Biochemist: Which surface of the target, a blue-light sensor that uses FAD, from Hyphomicrobiales, does this 81-residue minibinder cover?

Target: MIKQTCYVSLCQAGADGRVLSMFRDILTVSQRNNRANGLSGYLLFDRHYFAQVLEGDPRVVDATIARIKDDPRHRDIVLLGYRERRVRQFEGWAMGGAMIEAIHDREILLRRGLDSKGWQRKLDGEGLINLALDFAASRSTDI

Starting binder: DEEEEEIKEFKEFFKEFKEDLDEEIDEAEKRGGKRGEEEEEFLKNYKKDLQDKEKRANISGDYISVFDYILQFFFYLQFIQ

A model of the two together, with the target as the first chain:
Amino acid sequence: MIKQTCYVSLCQAGADGRVLSMFRDILTVSQRNNRANGLSGYLLFDRHYFAQVLEGDPRVVDATIARIKDDPRHRDIVLLGYRERRVRQFEGWAMGGAMIEAIHDREILLRRGLDSKGWQRKLDGEGLINLALDFAASRSTDI
Amino acid sequence: DEEEEEIKEFKEFFKEFKEDLDEEIDEAEKRGGKRGEEEEEFLKNYKKDLQDKEKRANISGDYISVFDYILQFFFYLQFIQ
Repeated sequence: MIKQTCYVSLCQAGADGRVLSMFRDILTVSQRNNRANGLSGYLLFDRHYFAQVLEGDPRVVDATIARIKDDPRHRDIVLLGYRERRVRQFEGWAMGGAMIEAIHDREILLRRGLDSKGWQRKLDGEGLINLALDFAASRSTDI
Repeated sequence: DEEEEEIKEFKEFFKEFKEDLDEEIDEAEKRGGKRGEEEEEFLKNYKKDLQDKEKRANISGDYISVFDYILQFFFYLQFIQ
């Protein structure tokens, strides 16, 4: 059995305001840690809010969420819930991710009843998982 | 003003990434052999595509598509590791 845990949080950029480098660094560190701990997941970011799905062994997922709560780059973490499954949905991704761009991604958001300004407030756990899968599919063919 | 700052942020990020990419190309050259040559060719082709996308972004203003292309590079490396 694996656990999928979903959360949203406010991005707390450093004093220099280098949001792109911060996002890259979060992905890189998460990929390394997740690979080491047998986790997979997907991270969405719109310059202001993060939304993340993390999946793997329940105890490892819970420990990882606890560590993320201590990370100064994440503020106001709101858990959207969890579910248990037999199979992973993000197995190819130690940590995948996409930056949500209002114009380019408008249709993806609208199909889920969302828009670029309030998407993080309208998500539940299932909604976040489905949105992340939609983004993963939209980005998987560019290389 | 905010839009101008975002453009500067993208350009600085692209410059830093290209420097990292050049280092990877140099390392592939030093390794040599069939694998080194294949890595070098892949990286040089990716860099050329990236530079073409940057040129179009400088005209269109669409720097986010270039950033997304860079993110796909990191996801690709994770997959083929």

Structural biologist: The binder's first and third helices cover a helical face bearing the target's Leu20, Phe23, Arg24 and Leu27, along with a neighbouring strand, nearby loops and the C-terminal tail. All structures and effects on binding are a prediction model's guesses, presumably reasonable but not measured.

Biochemist: The binder's Gln72, in the third helix, rests against Ile143 in that tail. What does Gln72Leu do?

Structural biologist: The modelled interface deteriorates sharply, and the binder cannot be placed reliably. Despite its hydrophobic neighbour, this position may need a polar group. The starting design remains the incumbent, the best so far.

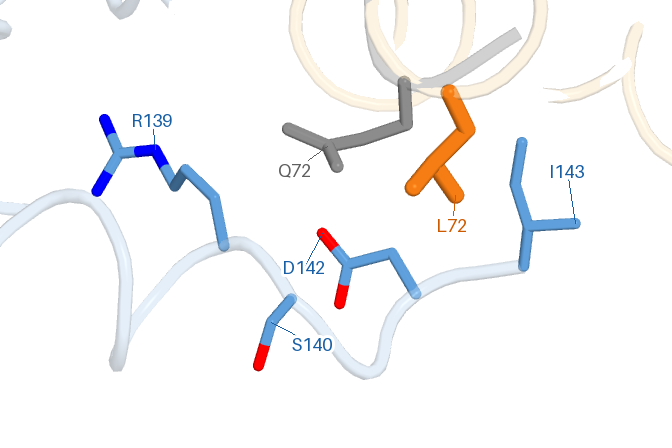
Gln72Leu overlaid on the earlier pose, with the old side chain gray, the new one orange, and target residues Arg139, Ser140, Asp142 and Ile143 blue. Only one of the repeated predictions is pictured each time, with dashes for its possible hydrogen bonds; the text goes by what most predictions agree on, which may be fewer bonds.

Biochemist: The binder's Tyr76 also touches target Ile143. How does Tyr76Met fare?

Structural biologist: There is a large deterioration, leaving no dependable pose. A flexible methionine probably cannot reproduce the broad surface that the ring offers the tail.

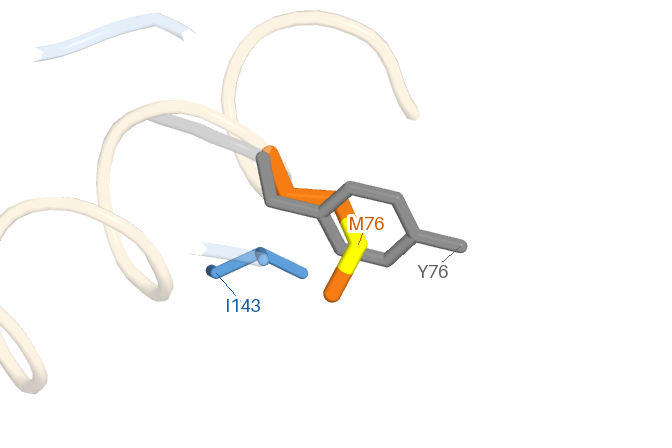
Tyr76Met superposed on the earlier pose beside target Ile143.

Biochemist: What about Gln72Asn, shortening the glutamine that meets target Ile143?

Structural biologist: The modelled interface is essentially unchanged, so the incumbent keeps glutamine. Asparagine only grazes target Arg139, yet is tolerated where leucine is not, suggesting that polarity matters more than reach.

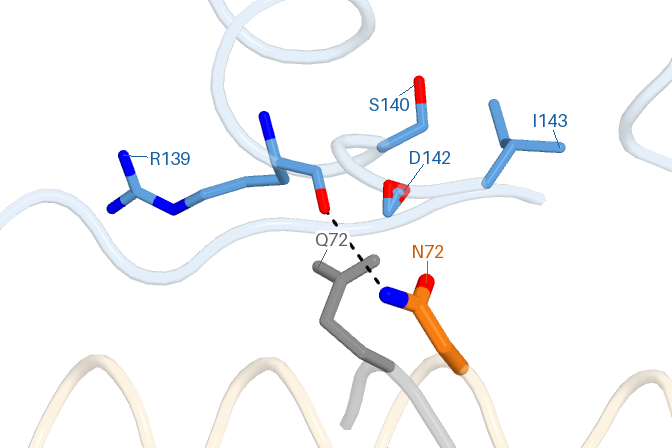
Gln72Asn near target Arg139, Ser140, Asp142 and Ile143.

Biochemist: Binder Phe75, in the same helix, lies against target Leu27, Trp93 and Gly96. What happens with Phe75Trp?

Structural biologist: The modelled interface deteriorates, and the replacement is dropped. No trustworthy arrangement emerges, perhaps because the larger indole has too little room against the target's backbone.

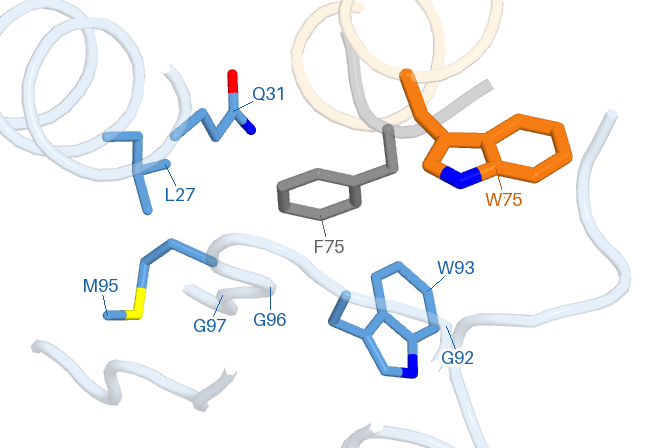
Phe75Trp overlaid on the earlier pose near target Leu27, Trp93 and Gly96.

Biochemist: In the binder's first helix, Glu6 contacts target Arg47. What comes of Glu6Tyr?

Structural biologist: It improves the modelled interface, and this design becomes the incumbent. Tyrosine just brushes target Glu101, while binder Gln78 loses its hydrogen bond to target Gln31. Those contacts do not explain the gain, though removing a negative charge near Glu101 might help.

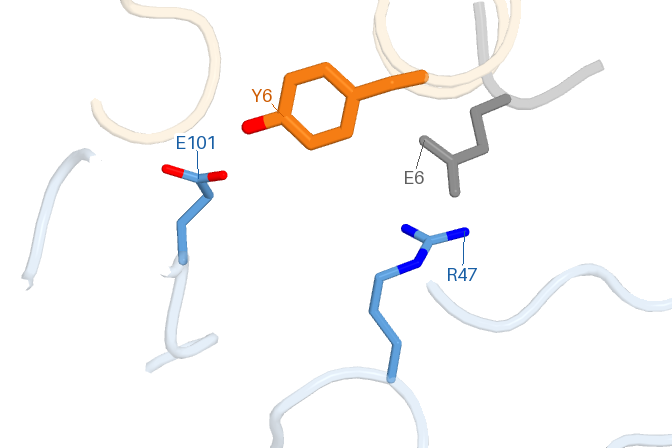
Glu6Tyr with target Arg47 and Glu101.

Biochemist: Further along that helix, Phe13 spans target Leu20, Ser21 and Arg24. How does Phe13Leu compare?

Structural biologist: Against the new incumbent, the modelled interface deteriorates. Leucine reaches only Leu20, which loses its contact with binder Phe67. Binder Glu9 gains hydrogen bonds to the backbone of target Val19 and Leu20, but these apparently cannot repay the lost packing.

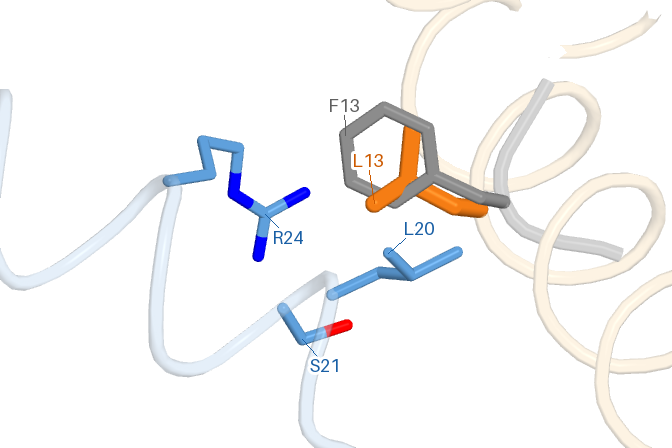
Phe13Leu beside target Leu20, Ser21 and Arg24.

Biochemist: And Phe13Met, putting a flexible chain where the ring covers that same patch?

Structural biologist: Here the deterioration is large, so phenylalanine stays. Methionine likewise meets only target Leu20, and binder Ser65 loses a hydrogen bond to target His104. The ring's breadth seems necessary to cover Ser21 and Arg24 too.

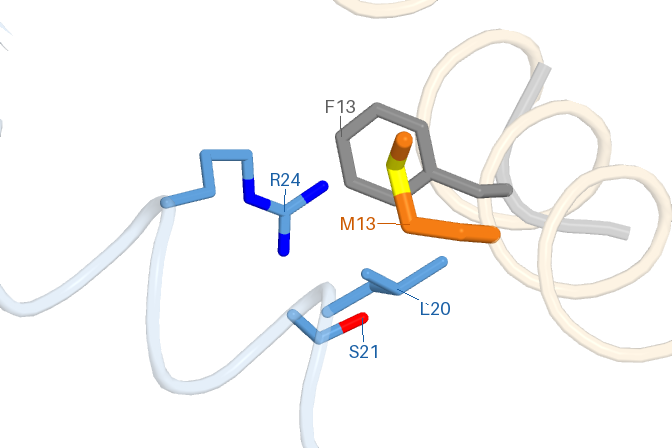
Phe13Met with target Leu20, Ser21 and Arg24.

Biochemist: Phe74, in the binder's third helix, also leans on target Arg24. What does Phe74Leu give?

Structural biologist: The modelled interface improves, and Leu74 joins Tyr6 in the incumbent. Leucine makes only glancing contact with target Arg24, Thr28 and Gln31. However, binder Phe17 now packs against Arg24, binder Asp20 forms a salt bridge with it, and Tyr6 hydrogen-bonds to target Glu101. Some contacts elsewhere disappear, but removing the ring may let the arginine settle against other partners.

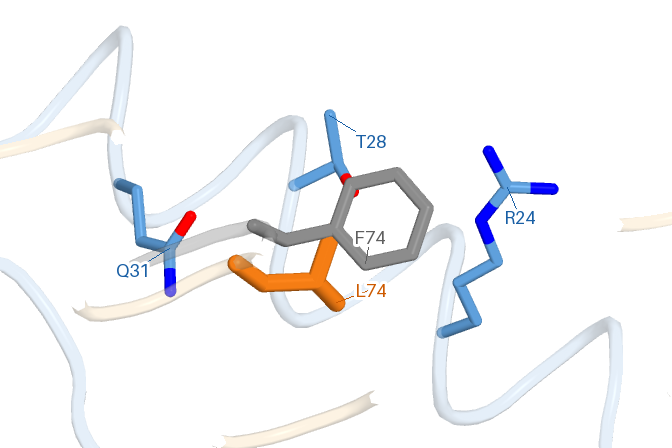
Phe74Leu near target Arg24, Thr28 and Gln31.

Biochemist: Binder Gln72 now hydrogen-bonds to the backbone of target Arg139. What does Gln72Leu do in this setting?

Structural biologist: Again the modelled interface deteriorates severely, with the binder's placement uncertain. Leucine's side chain cannot make that bond, which supports the idea that the tail needs a polar partner here.

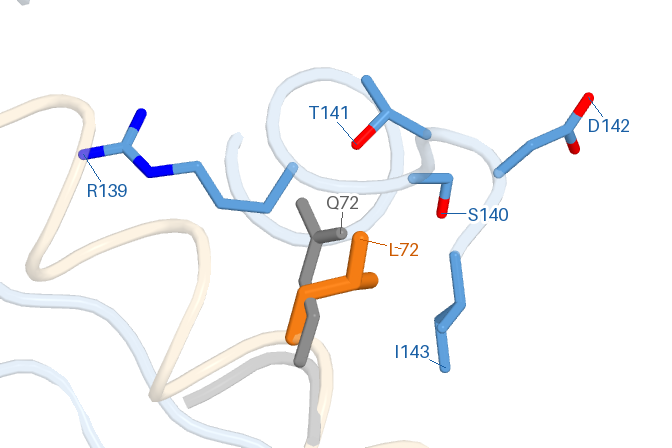
Gln72Leu superposed on the earlier pose along target residues Arg139 to Ile143.

Biochemist: Its neighbour in the binder, Leu71, sits against target Leu27. What about Leu71Asp?

Structural biologist: That brings a steep deterioration and no reliable pose. The likely cost is burying a carboxylate against a hydrophobic surface, where it gives up water without finding a polar partner.

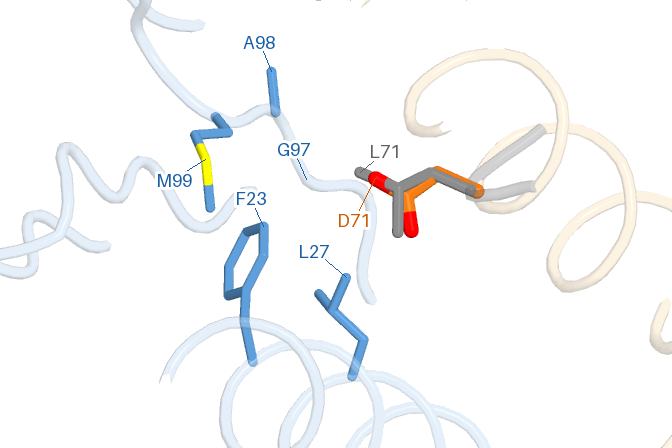
Leu71Asp overlaid on the earlier pose near target Phe23, Leu27 and Met99.

Biochemist: Back at binder Phe13, over target Leu20, Ser21 and Arg24, how does Phe13Asp do?

Structural biologist: The modelled interface deteriorates greatly, and the complex has no well-defined arrangement. Aspartate could in principle pair with the arginine, but this result, like those for leucine and methionine, points to a need for broad aromatic packing.

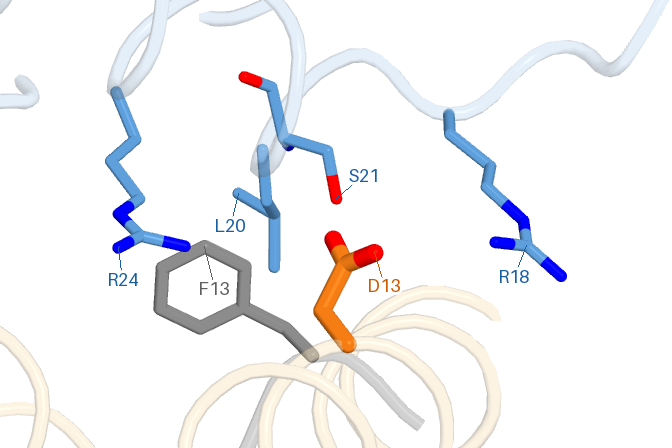
Phe13Asp superposed on the earlier pose beside target Arg18, Leu20, Ser21 and Arg24.

Biochemist: A helical turn away, binder Phe10 contacts target Leu20. What follows from Phe10Asn?

Structural biologist: A large deterioration follows, with no credible placement of the binder. A small polar amide is presumably a poor cover for that leucine.

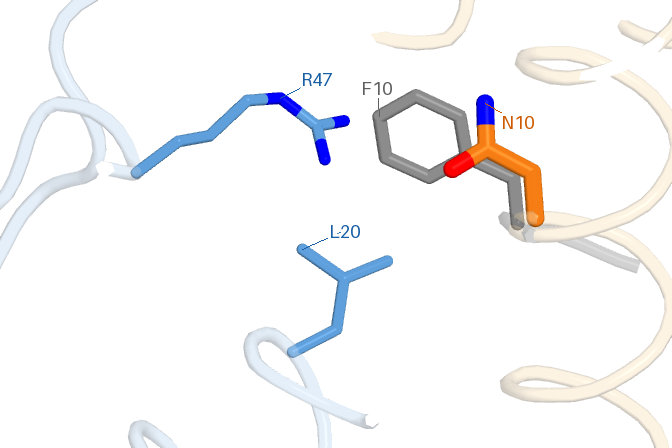
Phe10Asn overlaid on the earlier pose with target Leu20 and Arg47.

Biochemist: And Phe10Val, exchanging the ring on target Leu20 for a branched aliphatic group?

Structural biologist: The modelled interface deteriorates, though less than with asparagine, and Phe10 stays. Valine still touches Leu20, but hydrogen bonds vanish between binder Tyr6 and target Glu101, and between binder Gln72 and target Arg139. Bulk as well as hydrophobicity may be needed to seat the binder.

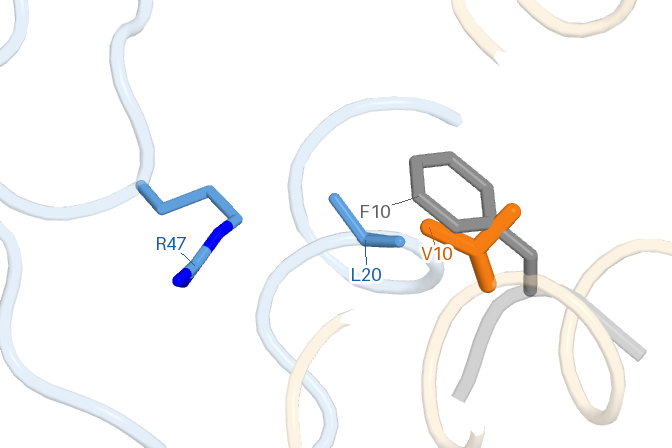
Phe10Val beside target Leu20 and Arg47.

Biochemist: The incumbent's Phe75 contacts target Gln31, Trp93, Gly96 and Gly97. What does Phe75Asn do?

Structural biologist: This replacement improves the modelled interface and is carried forward with Tyr6 and Leu74. Asparagine keeps contact with Trp93 and hydrogen-bonds to the backbone of target Gly92, Ala94 and Met95. Binder Gln72 also gains contact with target Ser140 and a bond to the backbone of Thr141. The loop around Trp93 seems to offer free backbone groups that a compact amide can satisfy better than phenylalanine or tryptophan.

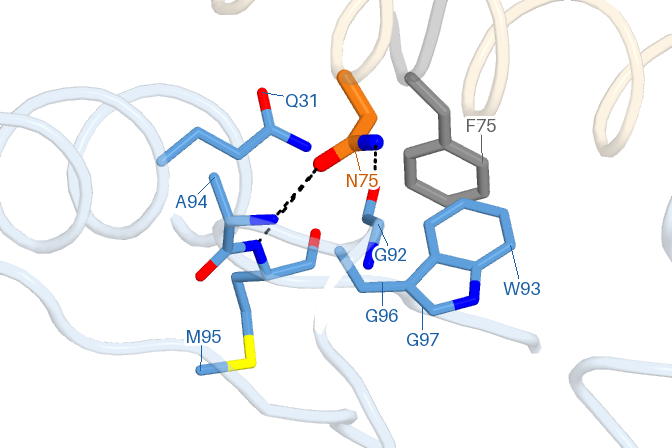
Phe75Asn with target Gln31 and residues Gly92 to Gly97.

Biochemist: Near the end of the binder's third helix, Gln78 touches target Gln31 and Arg35, and its backbone hydrogen-bonds to Arg35. How does Gln78Asp fare?

Structural biologist: The modelled interface deteriorates. Aspartate retains the Gln31 contact and the backbone bond but no longer packs against Arg35, and binder Asn75 loses its bonds to target Ala94 and Met95. Glutamine's length may count for more than a charge opposite to the arginine's.

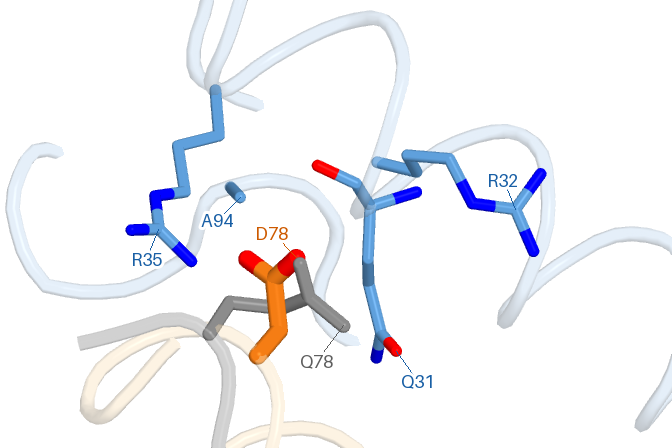
Gln78Asp near target Gln31, Arg32, Arg35 and Ala94.

Biochemist: Earlier in that helix, Phe67 nestles among target Leu20, Phe23 and Met99. What happens with Phe67Met?

Structural biologist: The result is a deterioration of the modelled interface. Methionine keeps Leu20 and Met99 but misses Phe23, and binder Leu71 comes away from target Leu27. New contacts from the first helix apparently do not make up for losing the packing between aromatic rings.

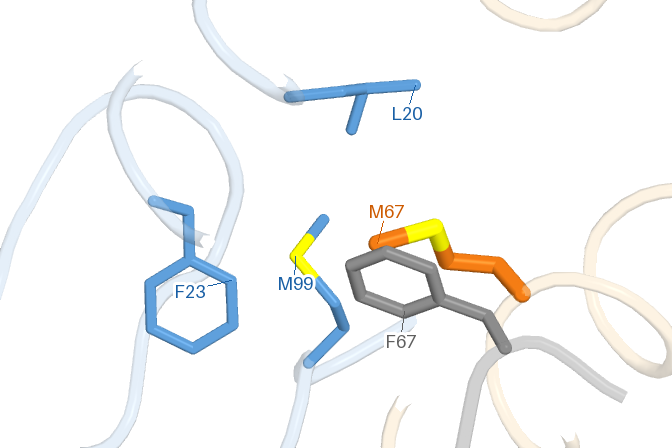
Phe67Met among target Leu20, Phe23 and Met99.

Biochemist: Binder Phe79 lies against target Arg35, Gly92 and Ala94. What about Phe79Ser?

Structural biologist: With serine, the modelled interface deteriorates. The small side chain scarcely reaches Arg35, and binder Asn75 again loses its bonds to target Ala94 and Met95. The ring probably helps hold the helix against that loop.

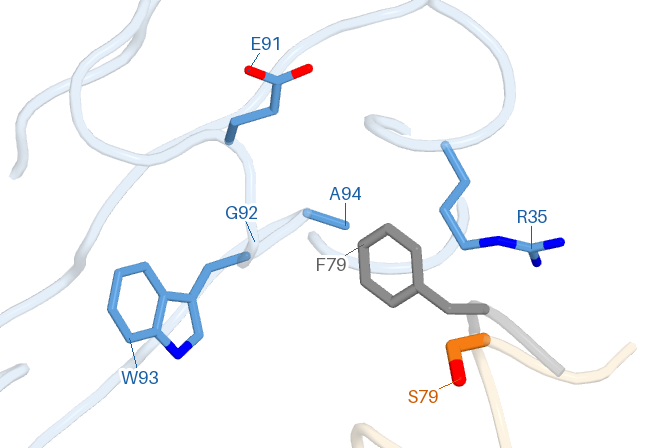
Phe79Ser beside target Arg35, Gly92 and Ala94.

Biochemist: In the binder's first helix, Glu9 touches target Leu20 and forms a salt bridge with Arg47. How does Glu9Val compare?

Structural biologist: The modelled interface deteriorates heavily. Valine preserves the Leu20 contact but cannot pair with Arg47, so the lost salt bridge is the likeliest cause. Valine's low helix propensity may add to it.

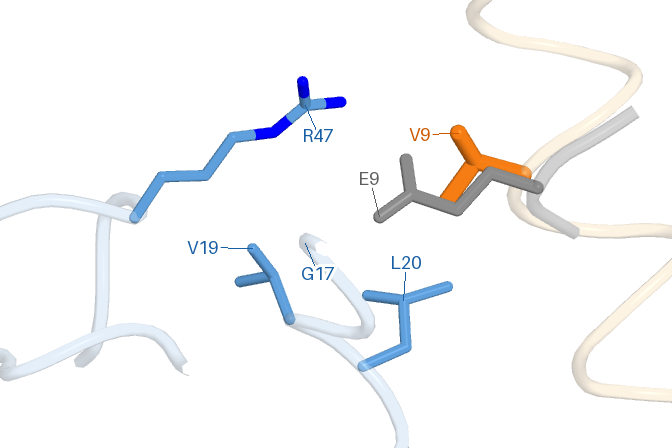
Glu9Val near target Gly17, Val19, Leu20 and Arg47.

Biochemist: Glu16, in the same helix, forms a salt bridge with target Arg18. What does Glu16Gln do?

Structural biologist: The modelled interface holds about level, and the incumbent stands. Glutamine finds no lasting target partner, and binder Phe73 loses contact with target Ile143. This salt bridge seems dispensable, perhaps because it is more exposed to water than Glu9's.

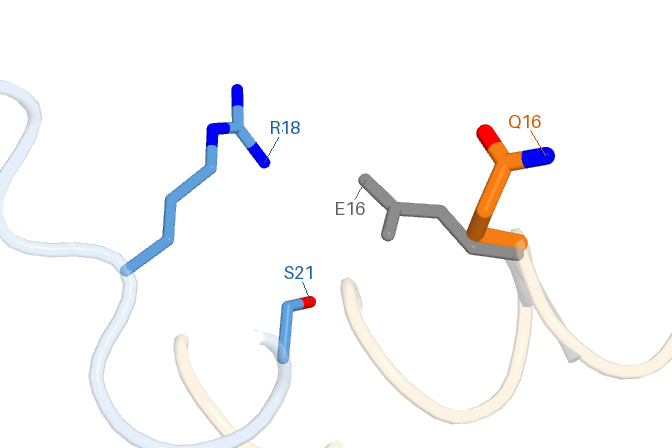
Glu16Gln with target Arg18 and Ser21.

Biochemist: Which design is best overall?

Structural biologist: It is Glu6Tyr/Phe74Leu/Phe75Asn, whose modelled interface improves greatly on the starting one and is predicted with confidence.

Final binder: DEEEEYIKEFKEFFKEFKEDLDEEIDEAEKRGGKRGEEEEEFLKNYKKDLQDKEKRANISGDYISVFDYILQFLNYLQFIQ

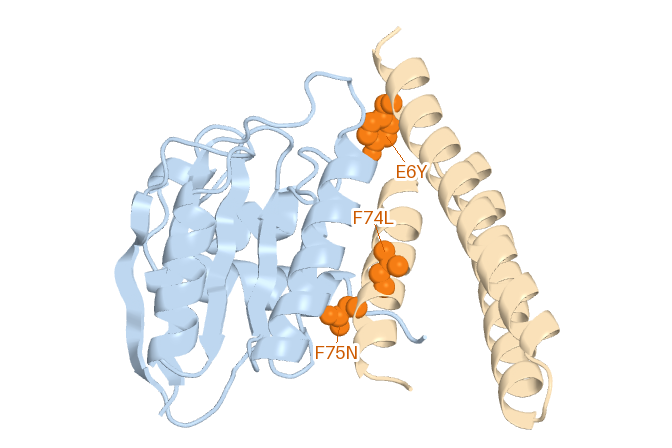
The whole final complex, with the target pale blue, the binder pale orange and the Glu6Tyr/Phe74Leu/Phe75Asn side chains as orange spheres.

Biochemist: So what does this target want from a binder?

Structural biologist: The predictions favor a hydrophobic core over target Leu20, Phe23 and Leu27, built from binder Phe10, Phe13, Phe67 and Leu71. They also favor rings at its edges, with binder Tyr76 against target Ile143 and binder Phe79 beside target Arg35 and Ala94.

Where the target presents backbone, the predictions favor amides: binder Asn75 for the loop from Gly92 to Met95, and binder Gln72 for the tail, where asparagine is also tolerated in the starting design. Binder Gln78 and Phe79 appear to support Asn75's hydrogen bonds. The binder's acidic Glu9, facing target Arg47, seems to matter much more than Glu16. Tyrosine is preferred to glutamate at binder position 6, and leucine to phenylalanine at 74.

They disfavor trimming the binder's core rings, putting polar or charged groups on the hydrophobic patch, and using leucine at 72 or tryptophan at 75. An existing contact does not by itself make a ring worth keeping: the predicted interface does best with rings over the target's hydrophobic side chains and a small amide against its open loop backbone.